# Side-chain swaps in a nanobody against ribosomal protein bS6

The target was small ribosomal subunit protein bS6 from a candidate division WOR-3 bacterium.

Target sequence: MRNYEMVVILDTALADTDRDSLIGKLKNIIEKKGKLQAMEIWGKRELAYEINHRKEGFYVIFNFEAPPETINELKQEIRMNKSYLRELIVRK

Starting nanobody, numbered sequentially rather than by an antibody scheme: EVQLVESGGGVVQPGGSLRLSCVASRISYRIYEGAWYRQTPGNQRDWLATILTAGIAFYADSVKGRFTVSRDNAKNTVYLQMNSLRPEDTALYYCRDSEKGYWGQGTLVTVSS

Here is the predicted structure of the unmutated complex.
């Protein structure tokens, strides 16, 4: 079990319900073998540079404790759906 | 301009329950993602729970099973039901709309024997 911070940037074109569903999927992956310590929704923010012709993203930050295999599952989920513009996961 | 207003705090014995409420100061403002935090003197605010627009709820491990976050979209109100309260739950409780970053002024909960 290690401590991580994950920043996820979602496509701002998502409907609220679709966005909530994706956030819920990430929560479920974390809680399968880990513990969610904190989450913050920063909302729509300008990107420092364009990603997929988007100038904004919807920012969500997770702080969690999980085994390393959870990181692989999170990356897999994020790569499978183009609505995720970017992820950054940092071990603490 | 827009403020979130917490209410429902008070003094309660250990094992007791309280229900906190959070509303926006303007009727035209809709709370999108409601979050609850608490703070003791000299410490950072601790995240407790978040409820999304569609009703999906997230909990810190420390309150899971004891606290329930909910919302009534018709009343534009977010709730925190706190059960099995312990002295360590004594804190100033804040509501926040996570998407917009607004904070409330806080409502004090004191759990004492």
């Amino acid at each position: 079990m290690r401590n991580y911070e994950m920043v996820v940037i979602l496509d701002t074109a998502l409907a609220d319900t679709d966005r909530d569903s994706l956030i819920g999927k990430l929560k479920n992956i974390i809680e399968k073998k880990g513990k969610l310590q904190a989450m913050e929704i920063w909302g729509k923010r300008e990107l420092a540079y364009e990603i997929n012709h988007r100038k904004e993203g919807f920012y969500v930050i997770f702080n969690f404790e999980a085994p390393p295999e959870t990181i692989n599952e999170l990356k897999q989920e994020i790569r499978m759906n183009k609505s995720y513009l970017r992820e950054l996961i940092v071990r603490k | 301009e827009v403020q979130l207003v917490e209410s429902g705090g008070g003094v309660v014995q250990p094992g007791g329950s309280l229900r906190l409420s959070c509303v926006a100061s303007r009727i035209s403002y809709r709370i999108y993602e409601g979050a609850w935090y608490r703070q003791t003197p000299g410490n950072q605010r601790d995240w407790l729970a978040t409820i999304l627009t569609a009703g999906i709820a997230f909990y810190a491990d420390s309150v899971k099973g004891r606290f329930t976050v909910s919302r009534d979209n018709a009343k534009n109100t977010v709730y925190l039901q706190m059960n099995s309260l312990r002295p360590e739950d004594t804190a100033l409780y804040y509501c926040r709309d996570s998407e917009k970053g607004y904070w409330g002024q806080g409502t004090l909960v004191t759990v004492s024997s």

All structures and binding outcomes described here were computed, not measured.

## L52→I/S98→R

For predicted binding, L52→I/S98→R was strongly detrimental. In the parent, binder L52 in CDR2 lay against target D20 and I23, and binder S98 in CDR3 met target I41. The mutant could not be placed reliably. Either isoleucine's branching or arginine's bulk may have spoiled the fit, and the starting design remained the parent.

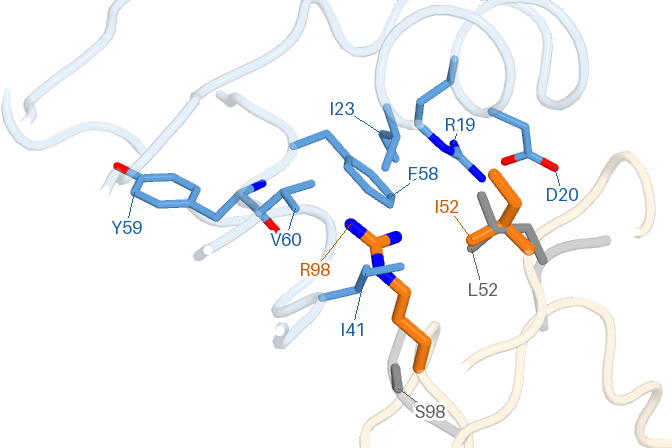
L52→I/S98→R overlaid on the parent's pose near target D20, I23 and I41, with old side chains gray, new ones orange and target residues blue. The close-ups each come from a single predicted structure, whose polar contacts are dashed; only those that persist from model to model count as bonds in the text.

## A54→S

The verdict on A54→S was improved predicted binding. The backbone at this CDR2 position already formed a hydrogen bond with D20, on a target helix. Serine kept that bond and added a second, along with packing, while binder Y32 also gained a bond to D20. A small hydroxyl donor probably suited the carboxylate well. This mutant became the parent.

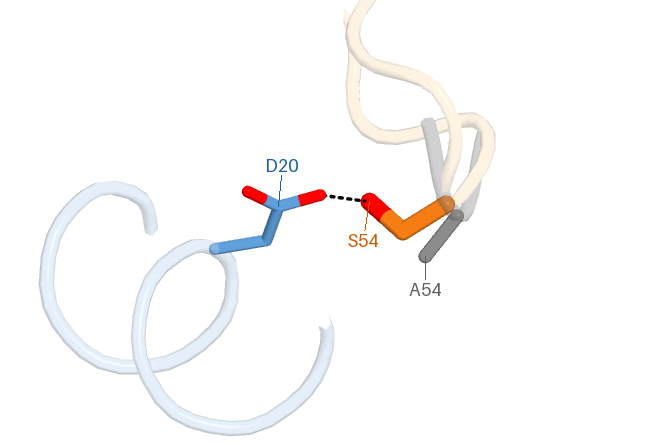
A54→S beside target D20.

## T53→S/F58→T

T53→S/F58→T appeared to impair modelled binding severely, leaving no dependable pose. Binder T53 had only grazed target D20, whereas binder F58, also in CDR2, had spanned I23 and K27 on the target helix and L36 and M39 on a strand. Losing that broad nonpolar contact was the likelier cause, although the swaps were not separated.

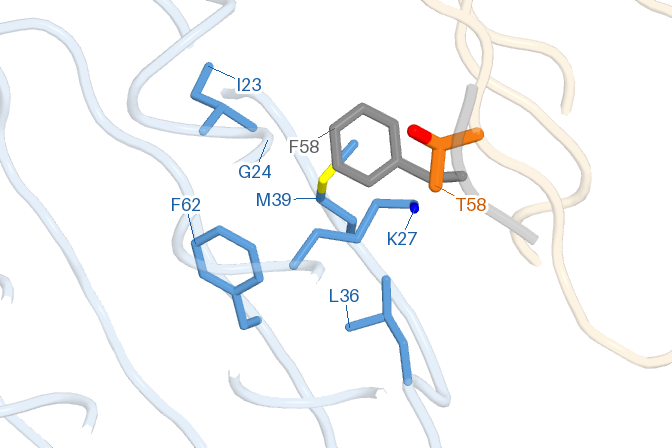
F58→T among target I23, K27, L36 and M39.

## S54→Y

As far as predicted binding went, S54→Y was highly detrimental. Tyrosine rested against target D16 and T17 and gave up both of serine's hydrogen bonds to D20. It still carried a hydroxyl, but the ring presumably held that group too far out to serve the same purpose. The parent kept S54.

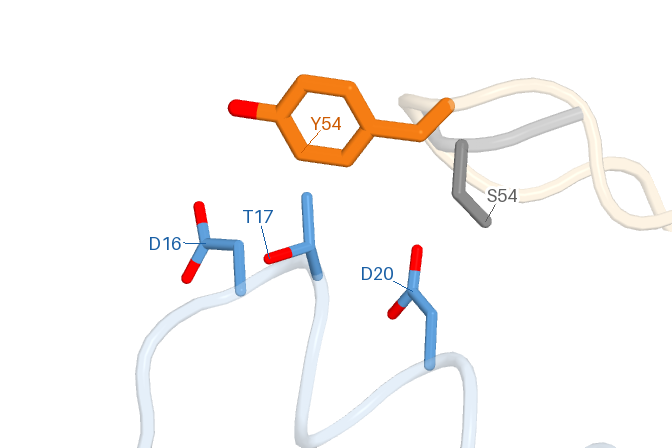
S54→Y near target D16, T17 and D20.

## F58→P/Y59→R

The computed verdict on F58→P/Y59→R was greatly reduced binding, and no convincing complex emerged. Proline removed the binder's ring from the patch around target I23 and M39 and may have distorted the backbone. Binder Y59 had only brushed target E31 and L36, but arginine could have added to the damage.

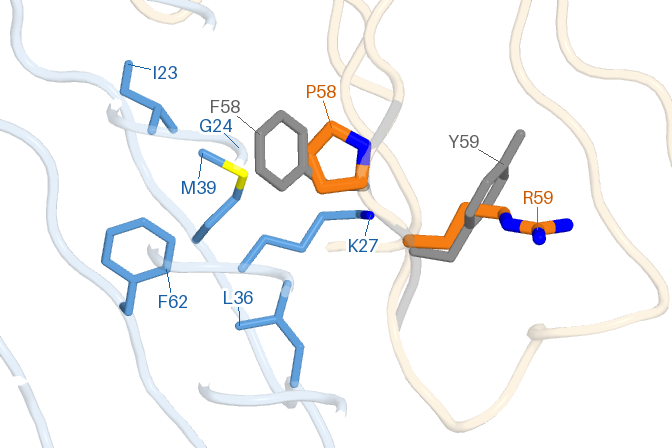
F58→P/Y59→R overlaid on the parent's pose near target I23, K27, L36 and M39.

## F58→E

F58→E appeared to weaken predicted binding drastically. This swap alone left the nanobody without a reliable pose, isolating the importance of its F58. Glutamate might have paired with target K27, but it probably fitted poorly among I23, L36 and M39, which offered nothing to offset the cost of burying a charge.

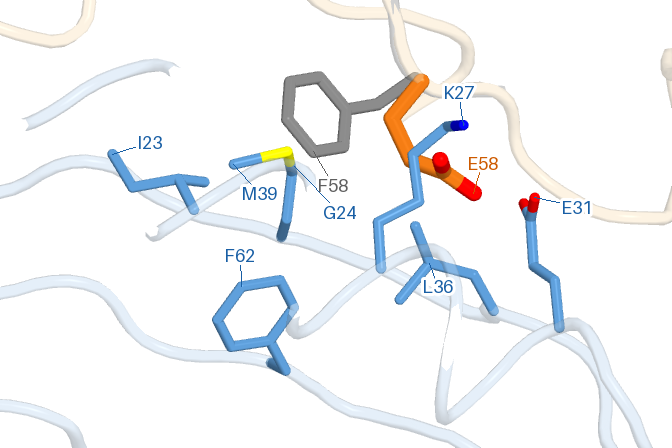
F58→E overlaid on the parent's pose beside target I23, K27, L36 and M39.

## L52→I/I56→L/A57→V/F58→Y

For modelled binding, L52→I/I56→L/A57→V/F58→Y was very harmful. In the parent, binder L52 and I56 met target D20, binder A57 skimmed target K27, and binder F58 covered the nonpolar patch. The mutant had no trustworthy placement. Each swap was chemically mild, which suggested that this face of CDR2 depended on exact shape, but no single culprit could be named.

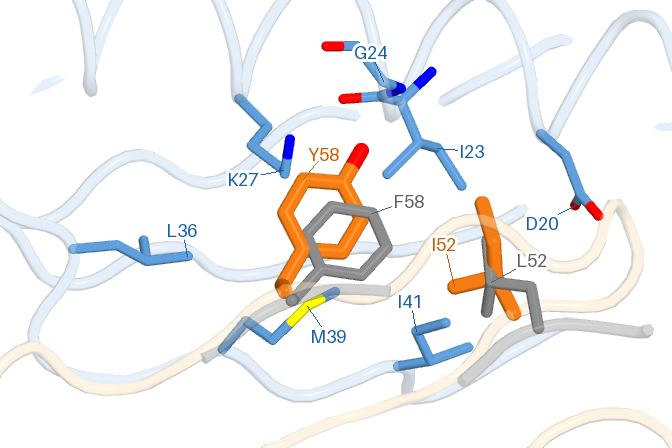
F58→Y and L52→I overlaid on the parent's pose near target D20, I23, K27 and M39.

## T53→I

The verdict on T53→I was essentially unchanged predicted binding. Threonine had scarcely reached target D20, and isoleucine instead settled against target D16. Meanwhile, binder Y32 lost its hydrogen bond to target D20 and its contact with target F58. The gain and losses may have cancelled, and the parent kept threonine.

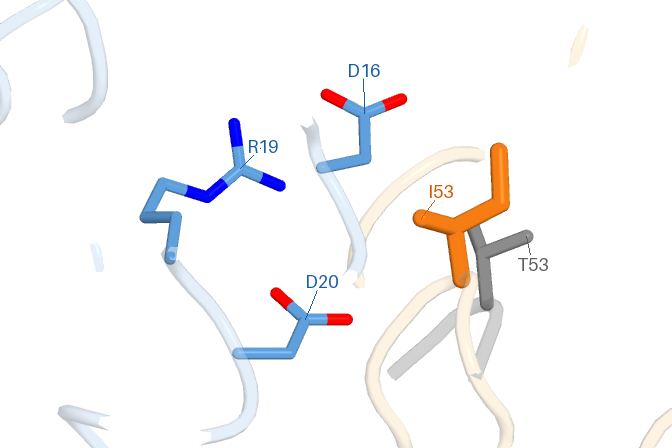
T53→I beside target D16, R19 and D20.

## L52→H/S54→G/F58→M/S98→H

L52→H/S54→G/F58→M/S98→H appeared to impair computed binding greatly, and its pose was uncertain. The swaps removed the serine hydroxyl from target D20, replaced the ring over the nonpolar patch with a flexible chain, and put polar histidines at positions that had met target I23 and I41. Their separate costs could not be distinguished.

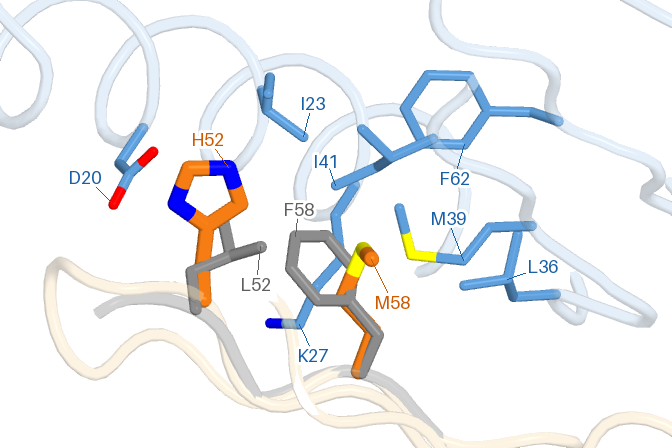
F58→M and L52→H overlaid on the parent's pose near target D20, I23, L36 and M39.

## Y32→F

As far as predicted binding went, Y32→F was detrimental. In CDR1, binder Y32 had hydrogen-bonded to target R19 and D20 while leaning on target I41 and F58. Phenylalanine preserved the packing but lost both bonds, which suggested that the hydroxyl mattered in this parent. A new contact between binder L52 and target I41 did not make up the difference.

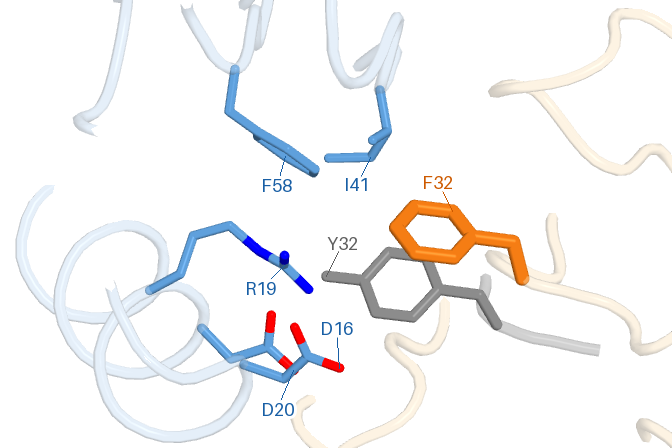
Y32→F among target R19, D20, I41 and F58.

## F58→Y/S98→A

The modelled verdict on F58→Y/S98→A was sharply reduced binding, with no credible pose. Tyrosine added a hydroxyl to the ring that had faced target I23, L36 and M39, while alanine removed one beside target I41. A polar group may have been unwelcome in the nonpolar patch, but neither swap was tested alone.

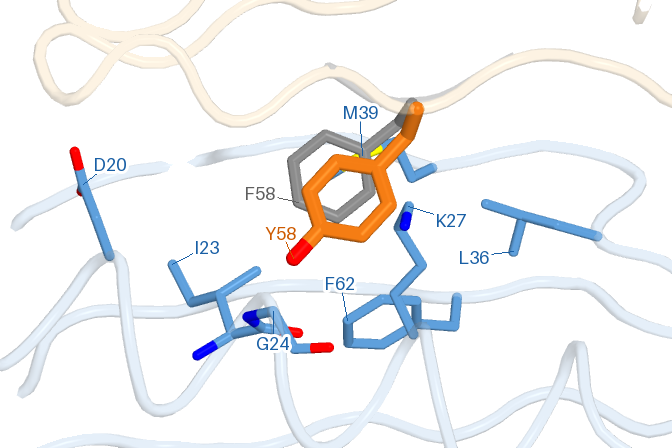
F58→Y overlaid on the parent's pose beside target I23, K27, L36 and M39.

## Y32→F/Y59→W

Y32→F/Y59→W appeared to damage predicted binding severely. Binder F32 retained contact with target F58 but lost I41 and the bonds to R19 and D20. Binder W59, like the tyrosine before it, hardly met target E31 and L36. The drop exceeded that for Y32→F alone, suggesting a cost from tryptophan that its own contacts did not explain.

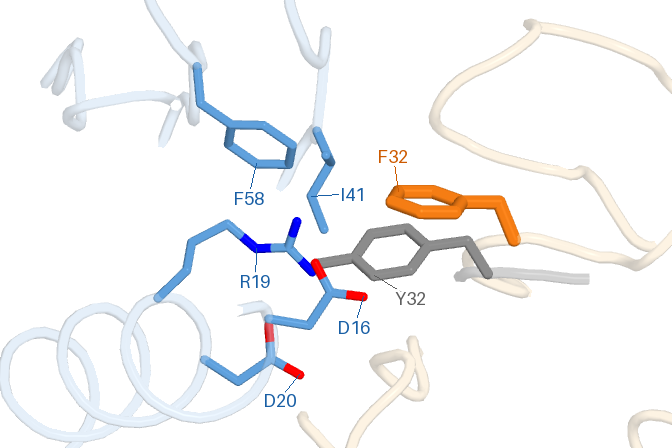
Y32→F near target R19, D20, I41 and F58.

## S28→G/Y32→G/S54→A/E99→D

For computed binding, S28→G/Y32→G/S54→A/E99→D was strongly detrimental. Binder position 28 made no lasting contact in either form, G32 lost all of tyrosine's interactions, and A54 kept only the backbone bond to target D20. Binder D99 merely skimmed the target strands around I41. Although binder E33 gained a salt bridge to target R19, the reduced bonding to D20 and a more flexible CDR1 may have outweighed it.

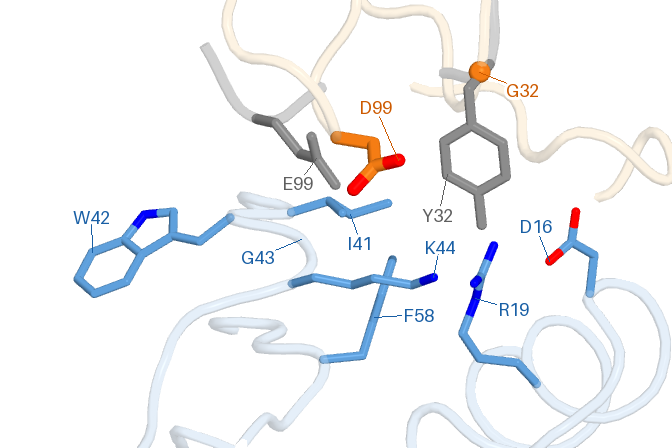
Y32→G and E99→D near target R19, I41, G43 and F58.

## T53→I/K100→S

The verdict on T53→I/K100→S was improved predicted binding. Binder I53 again met target D16, and binder Y32 again lost its contacts with target D20 and F58. Because T53→I alone had been neutral in the same parent, the comparison pointed to K100→S, at least alongside I53. Neither residue at position 100 touched the target consistently, so contacts did not explain the gain. This mutant became the parent.

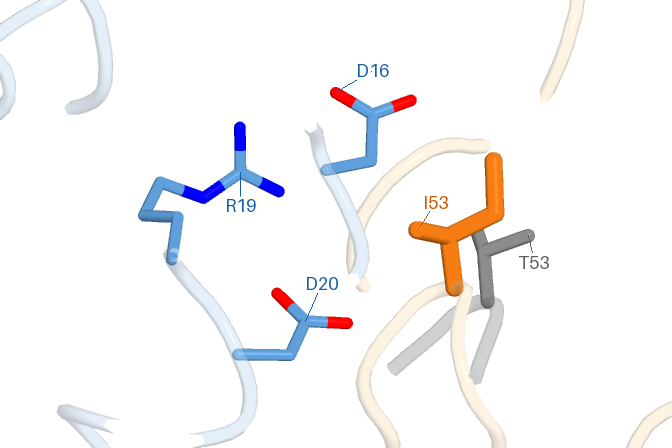
T53→I near target D16, R19 and D20.

## Y32→G/E33→S/A57→T/E99→D

Y32→G/E33→S/A57→T/E99→D appeared to improve modelled binding, and all four swaps were carried forward. Binder S33 gave up glutamate's salt bridge to target R19 and most of its contact with I41. Binder D99, whose predecessor had made no lasting contact, took over the bridge and lay against target F58. Binder T57 formed a backbone hydrogen bond to target K27, which alanine had only grazed.

Elsewhere, binder Y37 and W47 gained contacts with target E40, and binder I53 gained a backbone bond to target D20. Binder W47 left target L36 and Q37, and binder I56 left D20. In this parent, binder Y32 had rested only on target D16, so removing it may have cost less than before. No single swap could be credited.

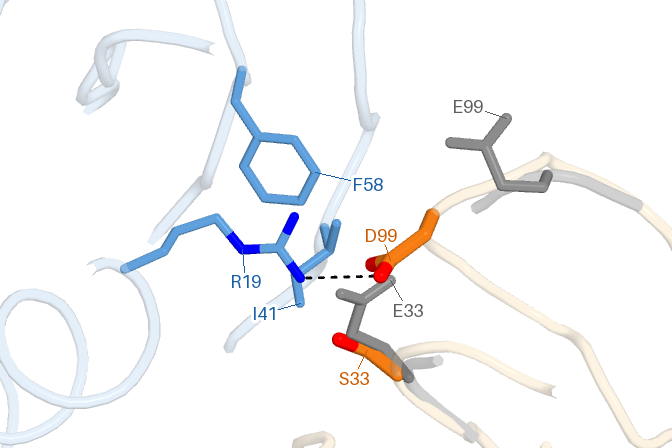
E99→D and E33→S near target R19, I41 and F58, with the old binder overlaid on the new pose.

## L52→R

As far as predicted binding went, L52→R was highly detrimental. Leucine had fitted against target D20 and I23, and the mutant yielded no reliable complex. Arginine could in principle have paired with D20, but its long, charged chain was probably a poor match for a site beside nonpolar I23 and positive R19.

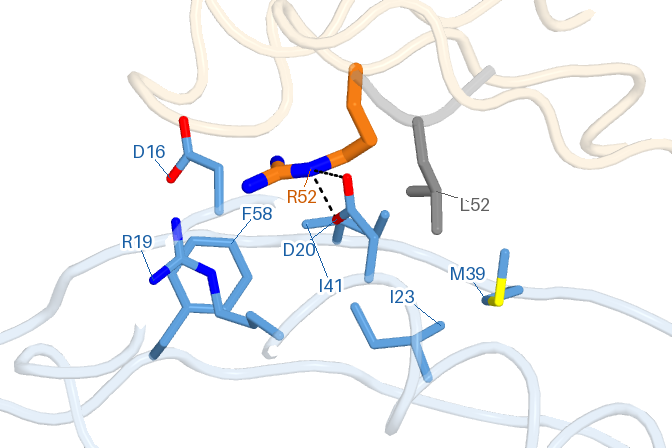
L52→R among target R19, D20, I23 and I41.

## I53→T/S54→A

The computed verdict on I53→T/S54→A was greatly reduced binding. Binder T53 traded packing against target D16 for a side-chain hydrogen bond to D20, while binder A54 lost serine's side-chain bond to that residue. Both backbone bonds survived. A hydroxyl at position 53 apparently could not replace the pairing of isoleucine and serine.

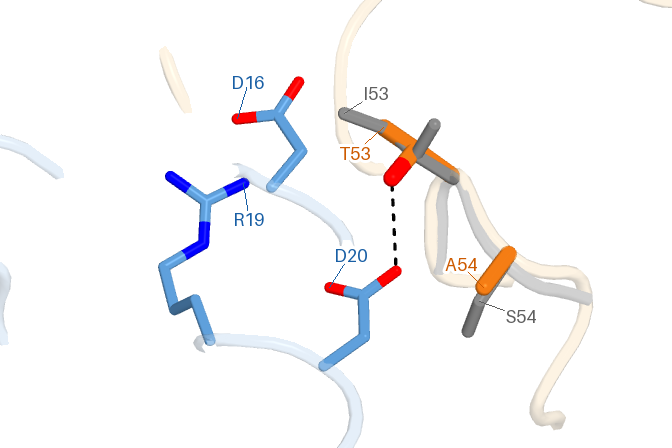
I53→T/S54→A beside target D16, R19 and D20.

## I53→T/S54→N

I53→T/S54→N appeared to impair predicted binding, and the parent was retained. Binder T53 again exchanged target D16 for an extra bond to D20, but N54 only brushed target D20 and S21, perhaps being too long for serine's geometry. Binder D99 also left target F58 and sat near the like-charged target D16. The contacts did not explain why this loss was milder than with alanine.

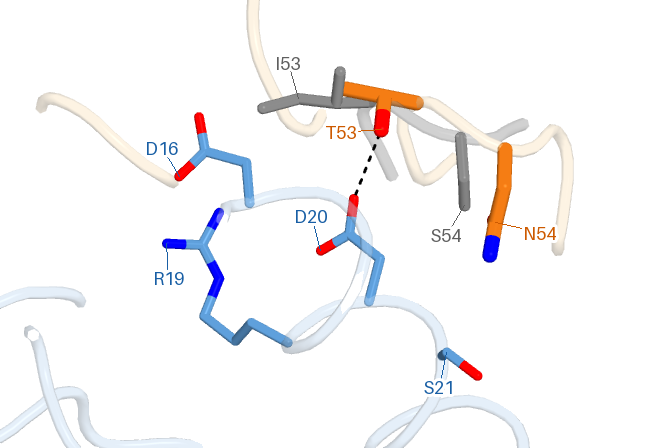
I53→T/S54→N beside target D16, D20 and S21.

## The resulting design and the target's preferences

The best design carried Y32→G/E33→S/T53→I/A54→S/A57→T/E99→D/K100→S. It was predicted to bind far better than the starting nanobody, and its interface was modelled with confidence.

Final sequence: EVQLVESGGGVVQPGGSLRLSCVASRISYRIGSGAWYRQTPGNQRDWLATILISGITFYADSVKGRFTVSRDNAKNTVYLQMNSLRPEDTALYYCRDSDSGYWGQGTLVTVSS

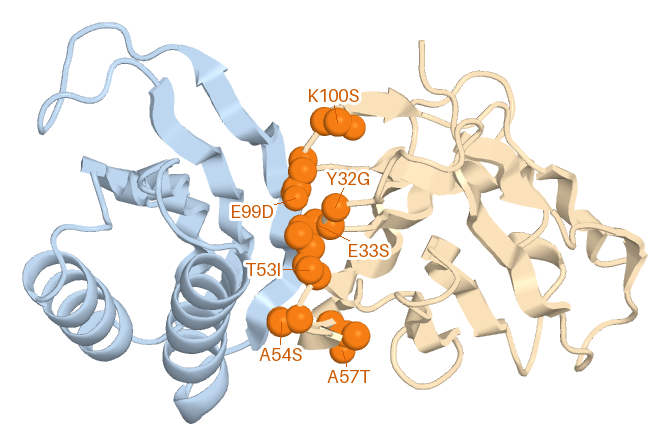
The whole final complex, with the target pale blue, the binder pale orange and side chains that differ from the start as orange spheres.

The predictions favored a nonpolar core in CDR2, with phenylalanine at binder position 58 covering target I23, K27, L36 and M39, and leucine at 52 against target D20 and I23. Beside this core, they favored a small hydroxyl donor, serine, at 54 for target D20, with isoleucine at 53 reaching target D16.

Supporting contacts surrounded these positions. Acidic binder D99 and D61 paired with target R19 and K35, respectively, and the backbone of binder T57 bonded to target K27. Binder Y37, W47, T50, R96 and S98 lined the target strand from A38 to I41, although none was varied alone.

The predictions disfavored glutamate at binder position 58, arginine at 52 and larger side chains at 54. Every mutant that replaced binder F58 or L52 fared far worse, even with mild swaps, though most carried other changes too. Position 32 depended on its surroundings: the models favored keeping tyrosine while it bonded to target R19 and D20, and accepted glycine in a design where D99 engaged R19 instead.